Minibinder design against the heme/steroid binding protein from Arcicella

Target sequence: MLKKYSKSQLSLRNGQDRDEIWVAYKGHIYDVTHSRLWRNGKHYEHWAGQDLTDELKDAPHTDKVFEKFVVVGELV

Starting binder: SSRLYREFIERIAREALEELRERGLGVGDSVDVYARDSNGDLLRRHVVRLSERTFKVTTYDPDNQDLEESIITLN

Predicted complex (target, then binder):
Amino acid sequence: MLKKYSKSQLSLRNGQDRDEIWVAYKGHIYDVTHSRLWRNGKHYEHWAGQDLTDELKDAPHTDKVFEKFVVVGELV
Amino acid sequence: SSRLYREFIERIAREALEELRERGLGVGDSVDVYARDSNGDLLRRHVVRLSERTFKVTTYDPDNQDLEESIITLN
């Protein structure tokens, strides 16, 4: 059973308000804290601490975009 | 919207296409393109031409760990 986090709790994990860098995608929250691509809480126009599900619909990424990251919980 | 990221990957694929053509290479072949990511790190992209207009772009860190994979179709 995965821990549940609110949008407010997620929003603090942006590498700026707190050191953790988390991104939500399709209901799951991924820990991208140690990713070179997400360093400083940002990947191109995409900011960490947010639900990026709608934002990434037109992205060229494969279905495996967050597969390498640990799931820390679910977004409620 | 992922417009900035998509446009970046499109530019990588276009450079790869130009290089493939200059070298007389085609569908099924690949090249490396180096470009800075949005955080300023110069990273290697391995670009495989999958079809006439479709490319797979894999970004590697300096230790050759696979960081990100994209598939892009050029117009």

All structures and effects on binding described here are computed, not measured.

The first mutant changes binder Tyr5 to His and Asn39 to Glu. In the starting design, the initial reference, Tyr5 rests against target His43, Tyr44 and Pro60, while Asn39 hydrogen-bonds to the backbone of target Leu37 and Arg39. Predicted affinity falls sharply. No reliable bound structure emerges, and either change could be responsible.

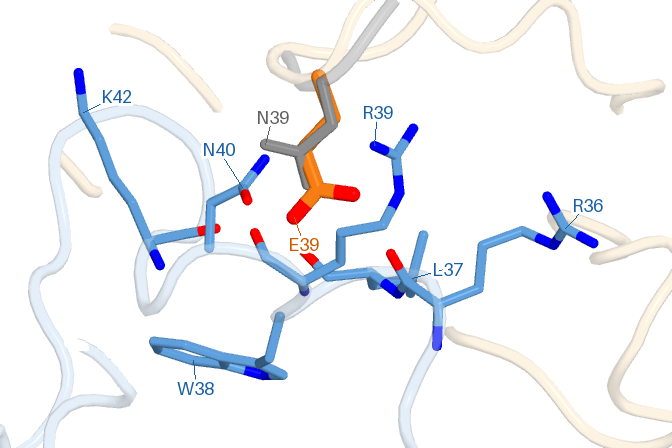
Asn39 to Glu overlaid on the reference pose near target Leu37 and Arg39, with the old side chain gray, the new one orange and target residues blue. Throughout, dashed lines are the polar contacts of just the one model drawn; the text counts only contacts that most of the models share.

Next come Asp41 to Glu and Ser70 to Leu, both on binder strands. Asp41 forms salt bridges with target Arg36 and Arg39, and Ser70 touches target Pro60. The binder's modelled hold is weaker, and its placement is uncertain. Glu keeps the charge, so its extra length or the bulk of Leu may be at fault.

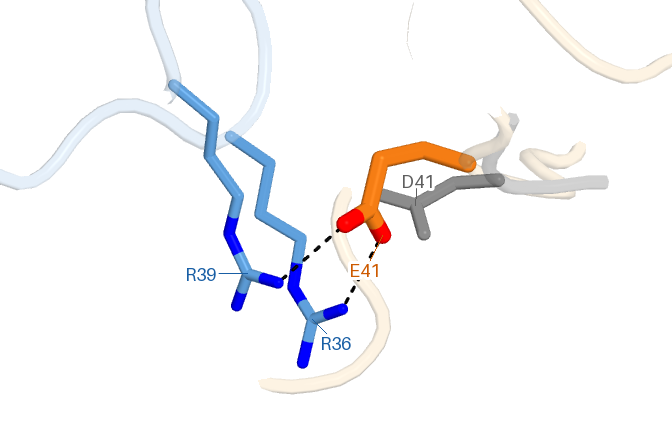
Asp41 to Glu beside target Arg36 and Arg39.

Ser2 to Val, Leu4 to Lys and Leu67 to Phe are made together. Ser2 hydrogen-bonds to target His46, Glu55 and Asp58, while the leucines contact target Glu45 and Leu37, respectively. Computed binding moves steeply downward, leaving no dependable complex. Losing the Ser2 hydroxyl is one plausible cause.

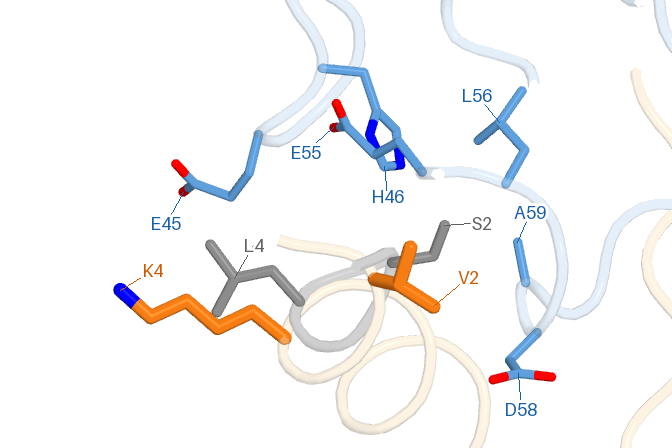
Ser2 to Val and Leu4 to Lys near target Glu45, His46, Glu55 and Asp58.

Pro62 to Asp replaces a binder loop residue lying against target Arg36. Predicted affinity roughly matches the reference, and the change is not kept. Asp62 only grazes Arg36, so the opposite charges apparently bring little net benefit.

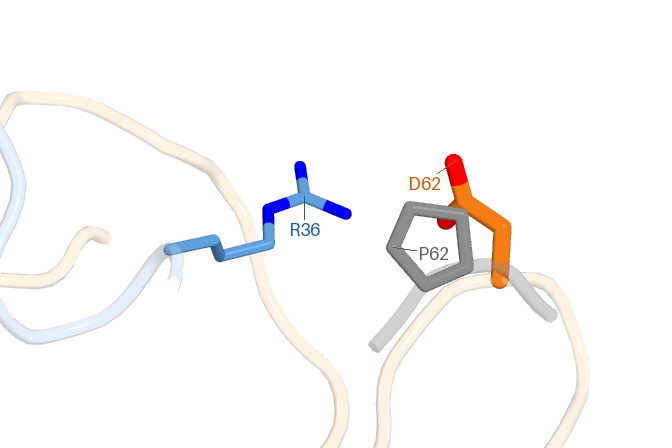
Pro62 to Asp beside target Arg36.

Phe8 to Ile is paired with Asp66 to Ile. Phe8, on the binder helix, meets target Tyr44, and the Asp66 backbone hydrogen-bonds to target Lys68. The expected hold is much weaker. The new contacts are unknown, but lost aromatic packing or an altered loop could contribute.

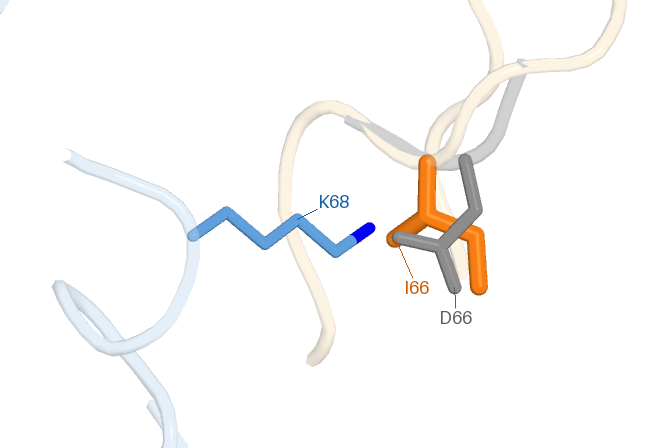
Asp66 to Ile overlaid on the reference pose near target Lys68.

Another mutant combines Tyr5 to Trp with Tyr34 to Gln. Tyr5 sits among target His43, Tyr44 and Pro60, whereas Tyr34, on a binder strand, has no lasting target contact. Predicted binding moves upward, and this mutant becomes the reference. Trp5 keeps the old contacts and adds target His46, Leu56, Ala59 and His61, while binder Arg6 gains a salt bridge to target Asp58. Gln34 makes no steady contact either. The larger indole probably fills this site better, though the pair alone cannot establish that.

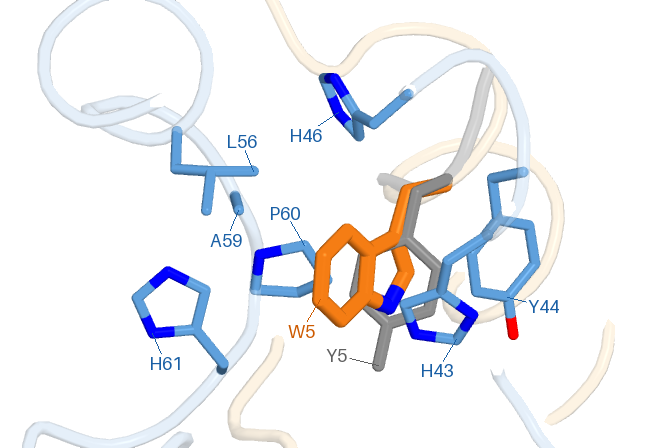
Tyr5 to Trp among target His43, Tyr44, His46, Leu56 and Pro60.

Trp5 to Tyr reverses the change at that site, leaving Gln34 in place. Computed affinity decreases. Tyr5 does not reach target His46 or Leu56, and binder Ser1 loses a backbone hydrogen bond with target Glu55. This isolates a benefit from Trp5, most likely its broader ring surface.

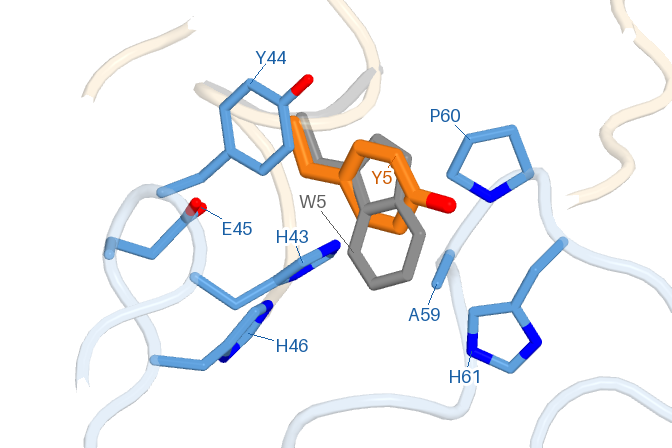
Trp5 to Tyr among target His43, Tyr44, His46 and Pro60.

Arg45 to Phe comes with Glu69 to Thr. Arg45 just brushes target Tyr44, while Glu69 lies against target Thr62 and pairs with it backbone to backbone. The modelled hold is far weaker, with no trustworthy placement. A branched Thr might disturb the pairing, but its effect cannot be separated from that of Phe45.

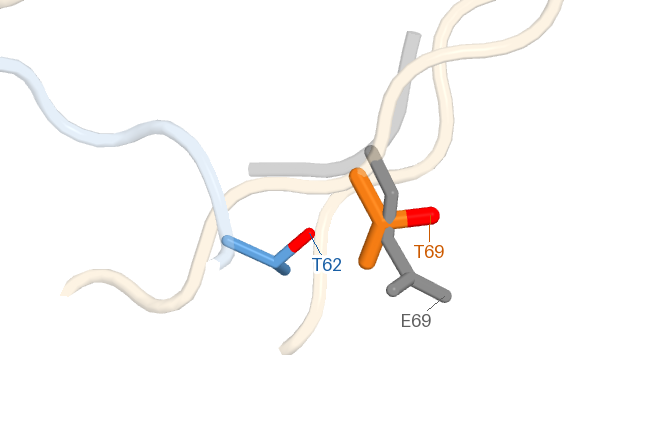
Glu69 to Thr overlaid on the reference pose beside target Thr62.

Ser70 to Gln lengthens the small strand residue touching target Pro60. Predicted binding drops steeply, and the complex is poorly defined. The known contacts do not explain why Gln fares so badly in this sequence.

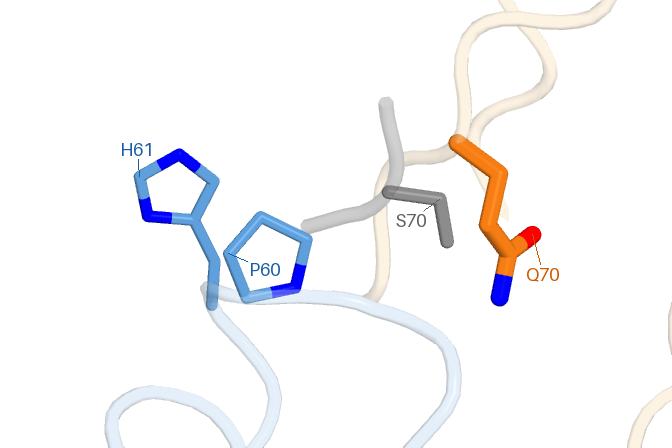
Ser70 to Gln beside target Pro60 and His61.

Three binder acids change at once: Asp37 to Tyr, Asp41 to Tyr and Glu68 to Val. Asp37 skims target Leu37, Asp41 touches target Arg36 and pairs with Arg39, and Glu68 contacts target Leu37 and hydrogen-bonds to His43. Expected affinity is greatly reduced, and no clear binding mode remains. Removing both a salt bridge and a hydrogen bond is a likely cost.

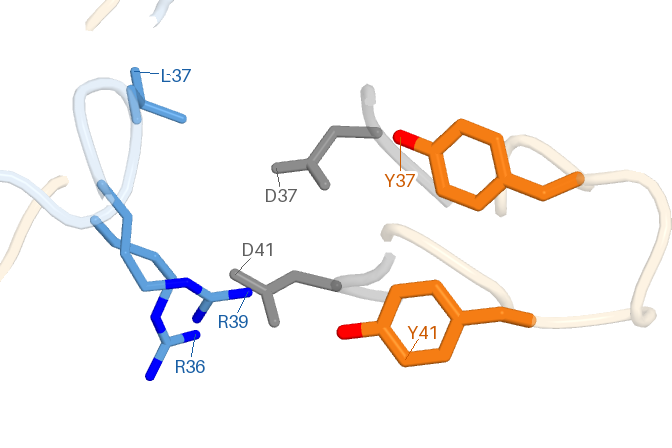
Asp41 to Tyr and Asp37 to Tyr overlaid on the reference pose near target Arg36, Leu37 and Arg39.

Trp5 to Ile, Glu69 to Leu and Ser70 to Ile follow. Trp5 spans the target site from His43 to His61, and the other two meet target Thr62 and Pro60. The computed hold is much weaker, without a settled orientation. Ile probably cannot cover the surface that Trp does, although the strand changes may also matter.

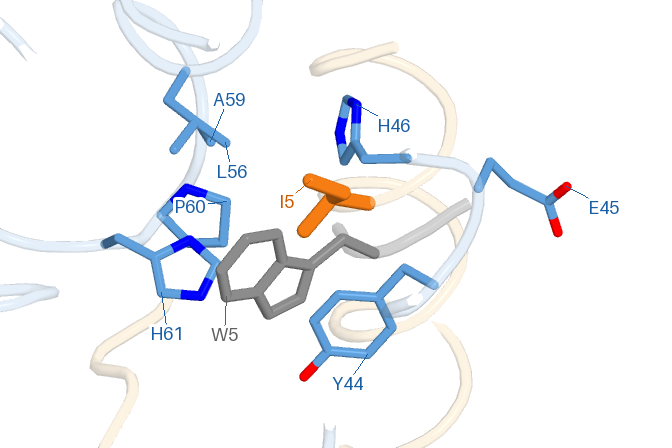
Trp5 to Ile among target Tyr44, His46, Leu56 and Pro60.

Arg6 to Pro is combined with Glu68 to Leu. Arg6 forms a salt bridge with target Asp58 and touches Pro60, while Glu68 hydrogen-bonds to target His43. Modelled binding moves far downward, and the new contacts cannot be read reliably. Neither replacement can make those polar interactions, and proline may also distort the helix.

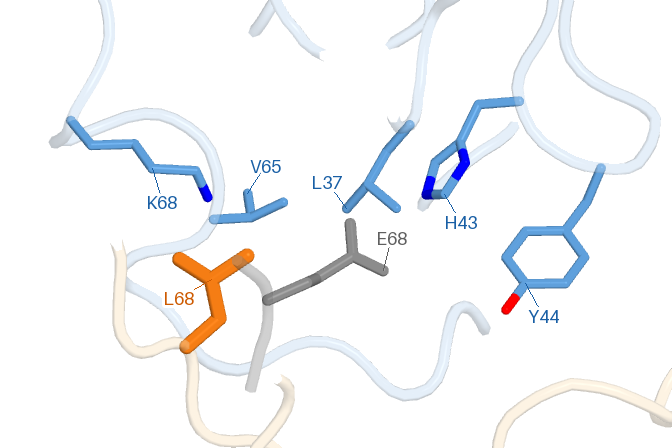
Glu68 to Leu overlaid on the reference pose near target Leu37 and His43.

The next mutant carries Arg3 to Glu, Arg6 to Tyr and Glu69 to Met. The Arg3 backbone bonds to target Glu45, Arg6 pairs with target Asp58, and Glu69 runs alongside target Thr62. Predicted affinity decreases greatly, with no convincing complex. A more negative helix may be poorly suited to this acidic patch, though Met69 could share the blame.

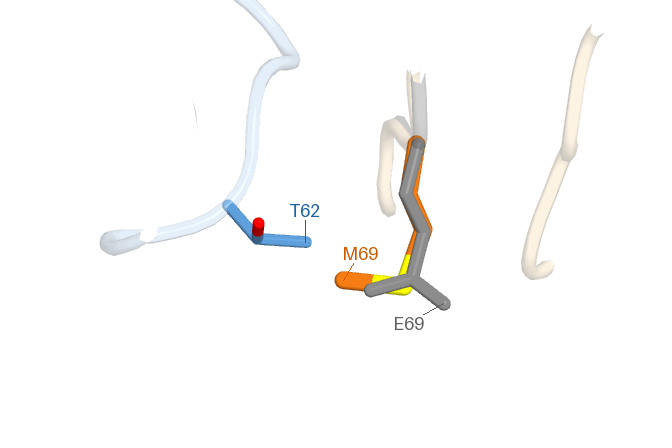
Glu69 to Met overlaid on the reference pose beside target Thr62.

Arg3 to Met accompanies Leu43 to Ile and Ile71 to Val. Arg3 bonds through its backbone to target Glu45, Leu43 leans on target Arg36, and Ile71 pairs with the backbone of target Pro60 while touching Thr62. The expected hold is far weaker, and the binder's position is unclear. Two changes are conservative and all three could keep backbone bonds, so the contacts do not explain so large a loss.

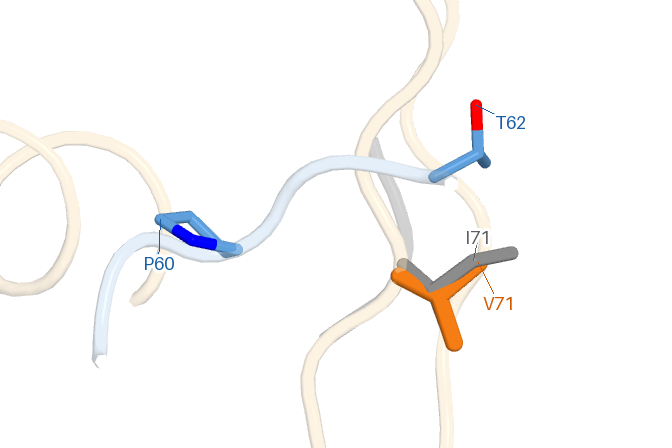
Ile71 to Val beside target Pro60 and Thr62.

Arg45 to Tyr alters a strand residue in marginal contact with target Tyr44. Computed binding moves upward, and Tyr45 joins the reference. It has no persistent target contact, but binder Asn39 gains a hydrogen bond to the backbone of target Lys42. The benefit is presumably indirect, perhaps through the positioning of that binder loop.

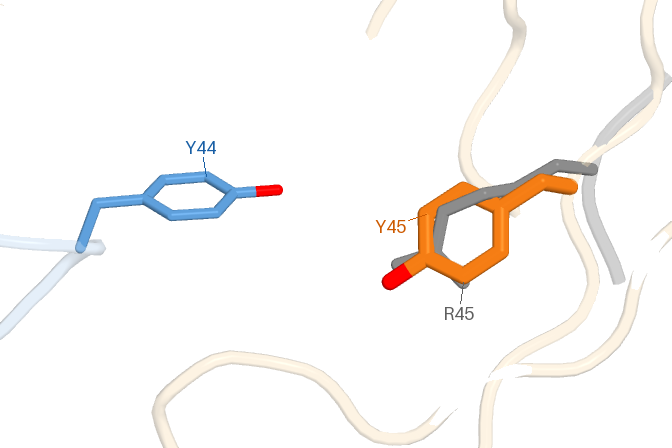
Arg45 to Tyr near target Tyr44.

Trp5 to Phe puts a single ring where the indole reaches across to target His46, Leu56 and His61. Predicted affinity is lower than the reference's. Phe5 loses those contacts while keeping target His43, Tyr44, Ala59 and Pro60, and binder Arg6 no longer rests on Pro60. As with Tyr, the smaller ring seems to underfill the site.

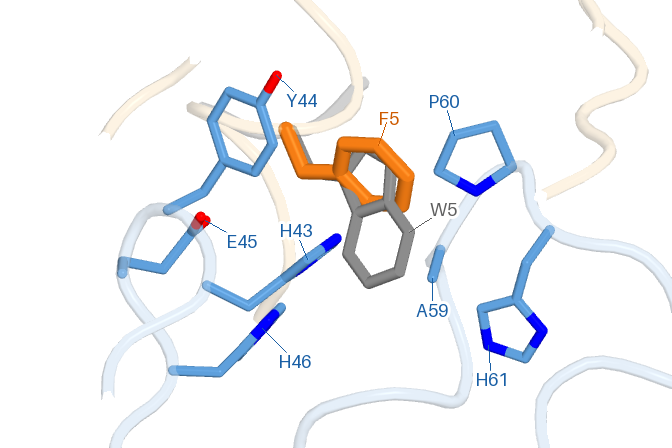
Trp5 to Phe among target His43, Tyr44, Ala59 and Pro60.

Arg21 to Glu, Pro62 to Asp and Ser70 to Gln are made together. In the reference, neither Arg21 on the helix nor Pro62 consistently touches the target, and Ser70 contacts target Pro60. The modelled hold is stronger, and all three changes are kept. Gln70 still lies against Pro60, Asp62 grazes target Arg36, and Glu21 has no steady contact. The binder's Asp66 backbone gains a hydrogen bond to target Lys68, while its Ile9 leaves Pro60. Singly, in earlier references, Asp62 is neutral and Gln70 very unfavorable, so the gain appears to depend on the surrounding sequence in a way the contacts do not explain.

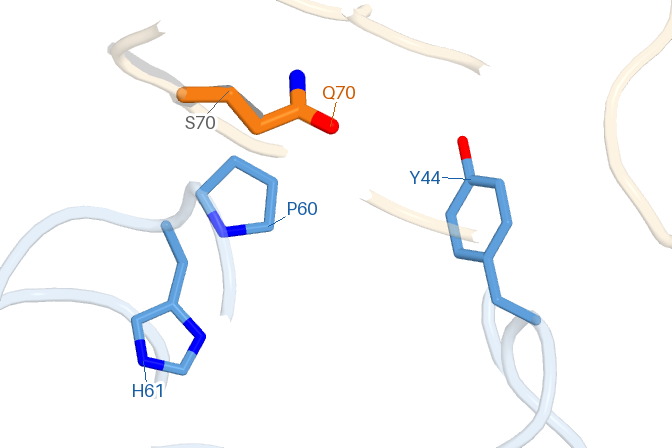
Ser70 to Gln near target Tyr44, Pro60 and His61.

This mutant is the best design overall, with a confidently modelled interface and predicted binding far above the start. It carries Tyr5 to Trp, Arg21 to Glu, Tyr34 to Gln, Arg45 to Tyr, Pro62 to Asp and Ser70 to Gln.

Final binder: SSRLWREFIERIAREALEELEERGLGVGDSVDVQARDSNGDLLRYHVVRLSERTFKVTTYDDDNQDLEEQIITLN

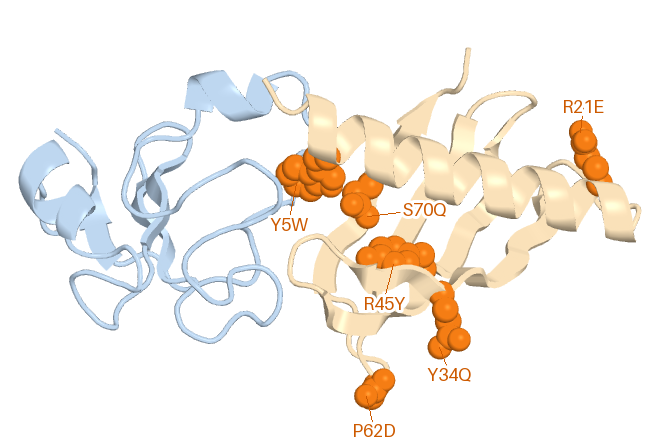
The final complex, with the target pale blue, the binder pale orange and side chains that differ from the start as orange spheres.

The predictions most clearly favor a large aromatic at binder position 5, where Trp outperforms Tyr and Phe and reaches target His46 and Leu56. Around it, the favored designs keep a hydroxyl at position 2 and a positive charge at 6 near target Asp58, and an aromatic at 8 against target Tyr44. They also keep Asn39 against the target backbone, Asp41 by target Arg36 and Arg39, Glu68 by target His43, and backbone pairing from positions 69 and 71 to target Thr62 and Pro60. Support for these surrounding positions comes only from contacts and combined changes.

Tyr is favored over Arg at binder position 45 despite making no steady contact, and Gln70 is supported only in the final combination. The predictions argue against shrinking residue 5, trading polar contacts for hydrophobic side chains, or assuming that a change behaves alike in every sequence.